Engineer: The target is an IclR family transcriptional regulator from Eubacteriales, or possibly one domain of it. Its sequence is: MQLIDRALSALEILGKNLEGLSVSELSEALGIPASSTHRILSSLKANHFVLQDEETKRYRLGYKICGIAAGIAIGNVLTITARGPMKRLAEKIDRNVVLCVMERGAVMNLTCIERKDSNMYMVKIGYEMPLYSTSAGRVFAAYMERGEALSVLGEEQRTKTTPYTKTDLQELNDELERIRRDGYALIDEELQMGIQGVACPILDSFGEPAAALAFTTMKGSGEAELAEKIEELKKCAKEISEAIC

The starting design is a 74-residue minibinder: SDERKDIQKIIMTFLAIVNGMLVRRYAPGNKKLEEMVDEQFKLAREGNFDEFMKLYNKFNEELLKAIDEKFDAQ

What does the site look like?

Analyst: It is mostly helical. Binder helix 1 lies along a hydrophobic surface that includes target L8, L11, I65, A69 and I72. Helix 2 faces target E12 and K16, while helix 3 runs past target N76, I80, R83 and K87. All structures and outcomes here come from computational predictions, not measurements.

Engineer: Up, down, or flat: binding after replacing L with F at binder position 22?

Analyst: Predicted to go up. Binder L22 rests against target I80, and F22 keeps that contact while also reaching target V77. The larger ring probably covers this hydrophobic patch more fully. This becomes the running best.

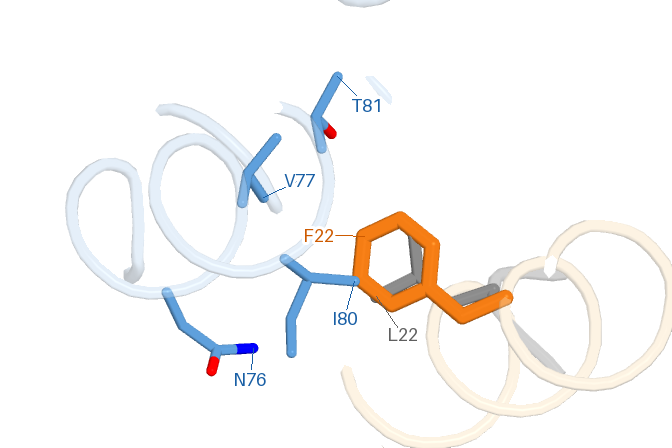
L to F at position 22, with the old side chain gray, the new one orange, and target N76, V77, I80 and T81 blue. Only one of the repeated predictions is pictured each time, with dashes for its possible hydrogen bonds; the description keeps to bonds found in a majority of the models.

Engineer: What do I to L at position 17, F to V at 22, L to I at 64 and D to L at 68 together do to binding?

Analyst: They are predicted to weaken it greatly. The original residues meet target L11, I65 and the patch around I80, with binder D68 forming salt bridges to target R83 and K87. Leucine cannot make those bridges, but the variant has no reliable modelled placement, so the cause is uncertain. The running best stands.

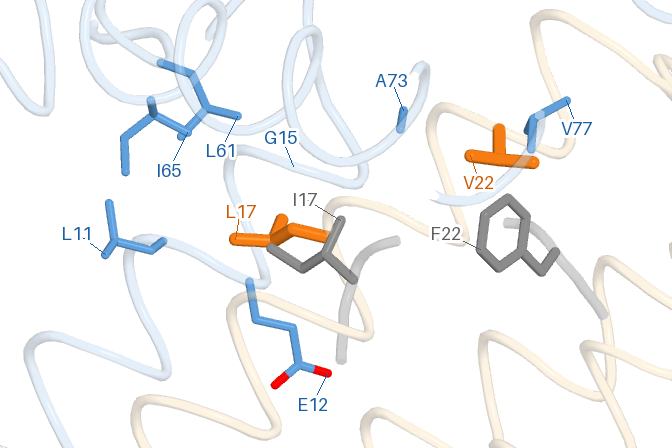
I to L at position 17 and F to V at 22, with target L11, I65 and V77.

Engineer: Rate D to F at position 72: helps, hurts, or neutral?

Analyst: Hurts, by prediction. Binder D72 forms a salt bridge with target K87, which phenylalanine only grazes. The ring apparently offers little in return for the lost charge pairing, so aspartate stays.

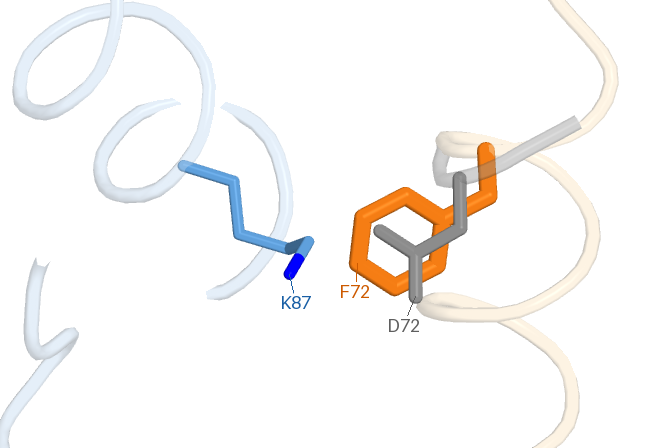
D to F at position 72, with target K87.

Engineer: After Q to Y at position 8, V to L at 18, F to W at 59 and N to L at 60, how well does this binder bind?

Analyst: Better than before, the prediction suggests. Binder W59 reaches target I80, where F59 has no lasting contact. Binder L60 trades a hydrogen bond to target N76 for packing against N76 and I80, though binder L64 loses touch with I80. Binder L18 meets target A69 as valine does, and position 8 still has no stable partner. Better burial of target I80 may explain the gain, but no replacement is isolated. All four join the running best.

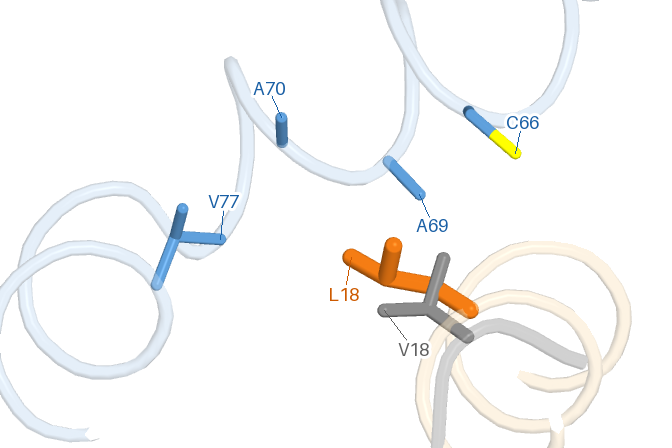
V to L at position 18, with target C66, A69, A70 and V77.

Engineer: What is the expected affinity change for the variant with I to R at position 11, F to I at 14, L to Y at 15 and F to I at 22?

Analyst: A large predicted decrease. The original side chains cover a hydrophobic stretch including target F49, I65, A69, I72 and V77. Adding polar groups and removing the phenylalanine rings plausibly spoils that match, though no trustworthy complex emerges to show how. None is kept.

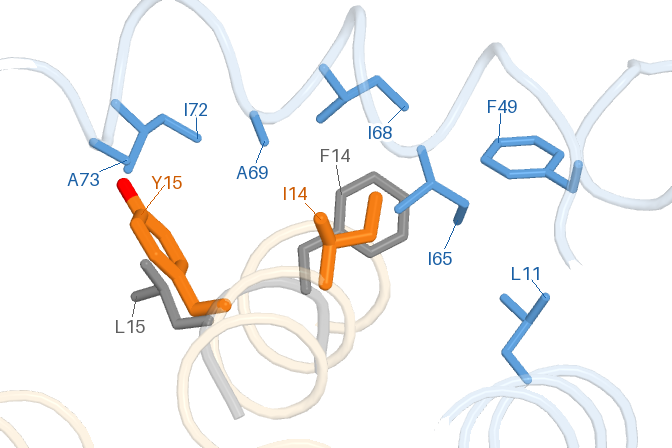
F to I at position 14 and L to Y at 15, with target F49, I65, I68, A69 and I72.

Engineer: Do I to Y at position 10, L to M at 15, L to R at 18 and F to H at 22 strengthen or weaken the complex?

Analyst: They weaken it sharply in the prediction. Binder Y10 retains target I4 and L8, but M15 loses target A69 and H22 loses target T81. Binder R18 leaves target A69 and only brushes I72, A73 and V77, and binder R24 loses its hydrogen bond to the target G15 backbone. A charge on this nonpolar surface is one plausible cause. The running best is unchanged.

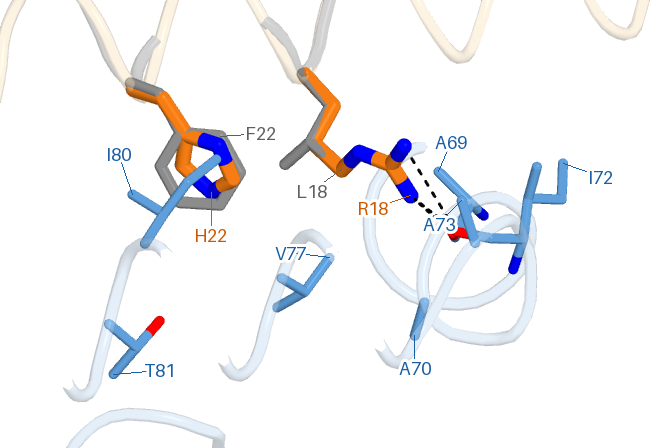
L to R at position 18 and F to H at 22, with target A69, I72, V77, I80 and T81.

Engineer: Up, down, or flat: binding after L to W at position 18?

Analyst: Far down, as modelled. Leucine sits against target A69, whereas tryptophan also spreads over C66, A70 and V77. Elsewhere, binder F14 gains target L11 and binder L60 loses target N76. The ring may be crowding the interface, since touching more residues need not mean fitting better. Leucine stays.

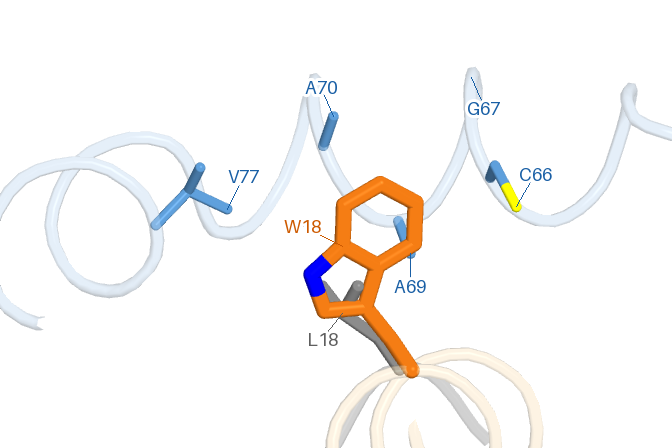
L to W at position 18, with target C66, A69, A70 and V77.

Engineer: What does L to F at position 18 do to binding?

Analyst: It weakens predicted binding greatly. Like tryptophan, phenylalanine extends beyond target A69 to C66, A70 and V77. The contacts alone don't explain the drop, but both aromatic results suggest too little room for a rigid ring. This replacement is dropped.

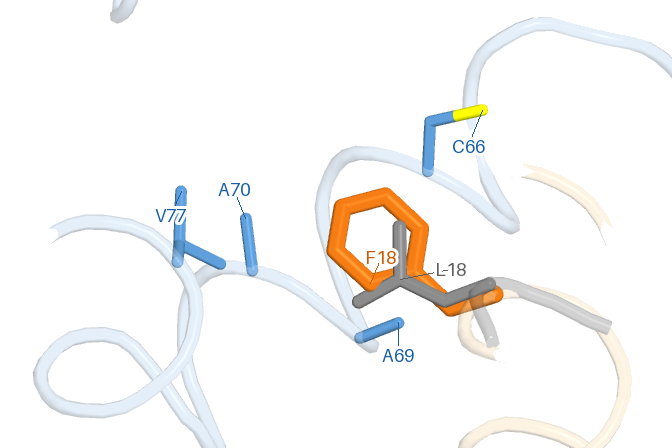
L to F at position 18, with target C66, A69, A70 and V77.

Engineer: Rate I to Y at position 17: helps, hurts, or neutral?

Analyst: It is expected to hurt badly. Binder I17 nestles against target L11 and I65, while tyrosine finds no consistent partner. Binder I10 also loses target I4 and L8, and binder T13 loses L8. The bigger, more polar side chain seems to dislodge this part of helix 1, and the running best keeps isoleucine.

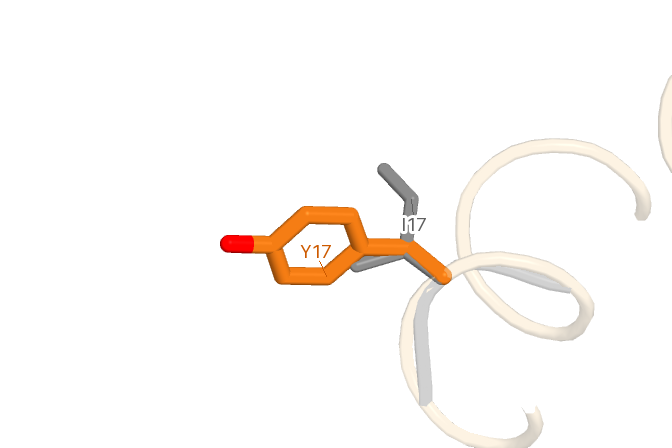
I to Y at position 17, with the old binder laid onto the new pose and no target residue near enough to draw.

Engineer: After L to F at position 15, F to D at 41, Y to F at 56 and D to L at 72, how well does it bind?

Analyst: Much less well, according to the prediction. Binder F41 lies against target E12 and K16, whereas D41 puts a negative charge beside E12. Binder F56 touches target N76 without the former hydrogen bond, L72 forfeits the bridge to target K87, and F15 trades target A69 for A73. Contacts from binder M21 to target C66 and binder L60 to target N76 also go. Repulsion and lost polar pairings may both contribute. Nothing carries forward.

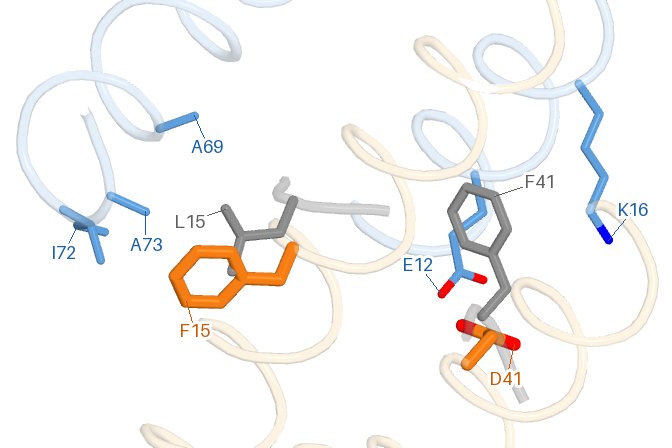
L to F at position 15 and F to D at 41, with target E12, K16, A69, I72 and A73.

Engineer: What affinity change is expected from K to M at position 9, L to A at 18, R to L at 45 and L to M at 63?

Analyst: A large computed decrease. Salt bridges from binder K9 to target D5 and binder R45 to target E12 disappear, although L45 finds target L8. Binder A18 hardly reaches target A69, while M63 keeps target I80. Binder I10, R24 and F41 lose some packing, and binder D38 sits near the like-charged target E12. Lost charge pairing and an underfilled position 18 are both plausible causes. The running best stands.

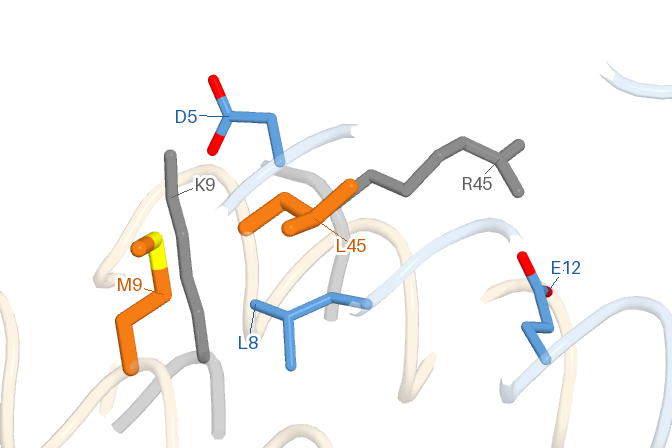
K to M at position 9 and R to L at 45, with target D5, L8 and E12.

Engineer: Does M to L at position 21 strengthen or weaken the complex?

Analyst: It is predicted to strengthen it. Methionine contacts the target's L18 and C66, and leucine keeps only the former. Binder R24 also loses its hydrogen bond to the target G15 backbone. These contacts don't explain the gain, though the less flexible leucine may cost less to hold in place. It enters the running best.

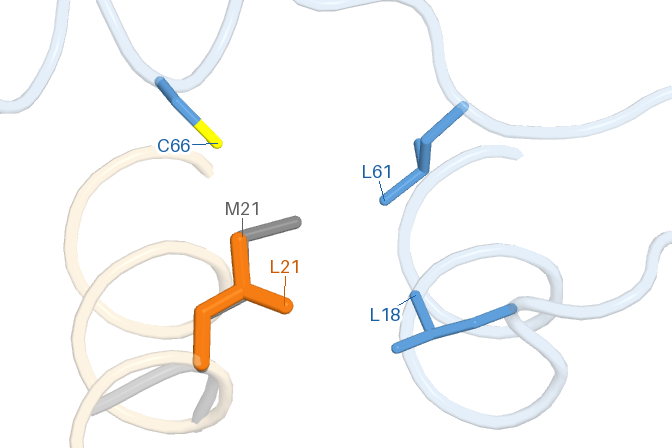
M to L at position 21, with target L18, L61 and C66.

Engineer: Up, down, or flat: binding after D to N at position 6?

Analyst: About flat, as computed. Binder D6 lies near the similarly negative target D5. Asparagine removes that charge and hydrogen-bonds to target Q2, and binder Y56 gains packing against target N76. Perhaps polar contacts at this end of the interface count for little. The running best keeps aspartate.

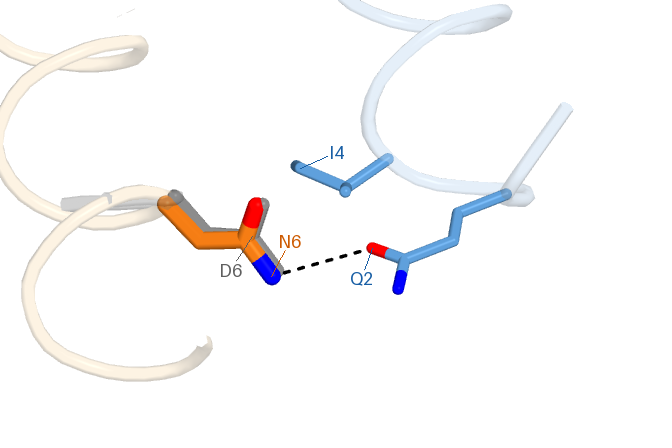
D to N at position 6, with target Q2 and I4.

Engineer: What do I to L at position 11, L to W at 21, Y to T at 56 and W to L at 59 do to binding?

Analyst: They weaken modelled binding. Binder L11 only skims target I72, T56 loses the hydrogen bond to target N76, and L59 no longer holds target I80. Binder W21 adds target C66, but binder L18 and F71 lose target A70 and E91, respectively. The shorter helix 3 side chains may fall short of their partners, though this step cannot separate the effects. None is kept.

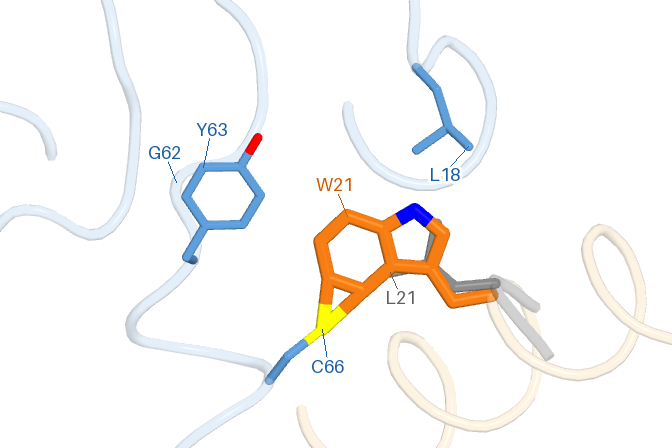
L to W at position 21, with target L18, G62, Y63 and C66.

Engineer: Rate D to L at position 6, F to L at 22, R to M at 25 and L to R at 63: helps, hurts, or neutral?

Analyst: Hurts severely, by prediction. In the running best, binder F22 and L63 both meet target I80, D6 is near target D5, and R25 grazes target A243. The variant cannot be placed with confidence, so its contacts are unknown. Losing the ring while adding a charge beside target I80 is a reasonable suspect. This step is not carried forward.

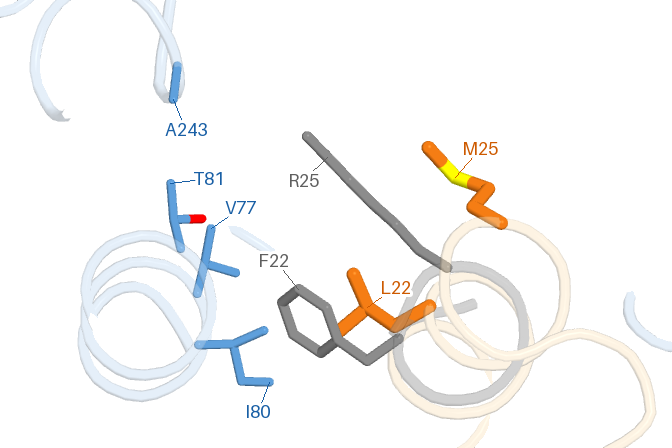
F to L at position 22 and R to M at 25, with target V77, I80, T81 and A243.

Engineer: Which design is best overall?

Analyst: The one combining Q to Y at position 8, V to L at 18, M to L at 21, L to F at 22, F to W at 59 and N to L at 60. It is predicted to bind far better than the start, with a confidently modelled interface. Its sequence is: SDERKDIYKIIMTFLAILNGLFVRRYAPGNKKLEEMVDEQFKLAREGNFDEFMKLYNKWLEELLKAIDEKFDAQ

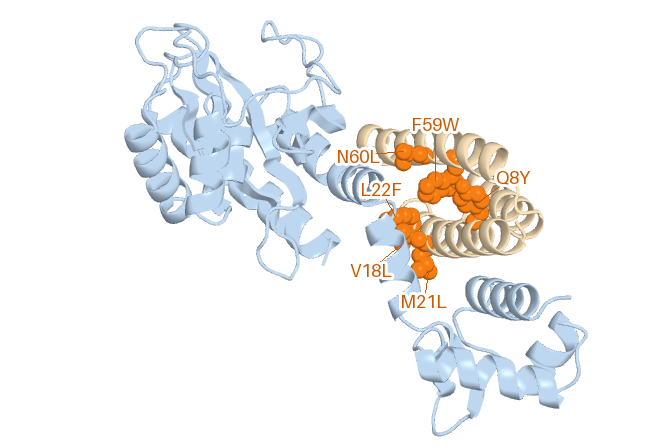
The whole final complex, with the target pale blue, the binder pale orange, and side chains that differ from the start as orange spheres.

Engineer: What does this target want from a binder?

Analyst: The predictions favor a hydrophobic helix 1 with closely matched side-chain sizes. Single replacements support isoleucine at 17 against target L11 and I65, leucine over aromatics at 18 against target A69, leucine at 21 beside target L18, and phenylalanine at 22 across target V77 and I80. Binder I10, I11, F14 and L15 complete that face.

On helix 3, they favor W59, L60 and L63 around target I80, with binder Y56 hydrogen-bonding to target N76, though this evidence comes from combined steps. They also favor complementary charges: binder K9, D38 and R45 opposite target D5, K16 and E12, and binder D68 and D72 by target R83 and K87. Of those, only D72 is tested alone.

They disfavor tyrosine at 17, aromatic rings at 18, and hydrophobic residues in place of salt bridges. Less directly, they argue against charges on the hydrophobic face or an acidic residue beside target E12.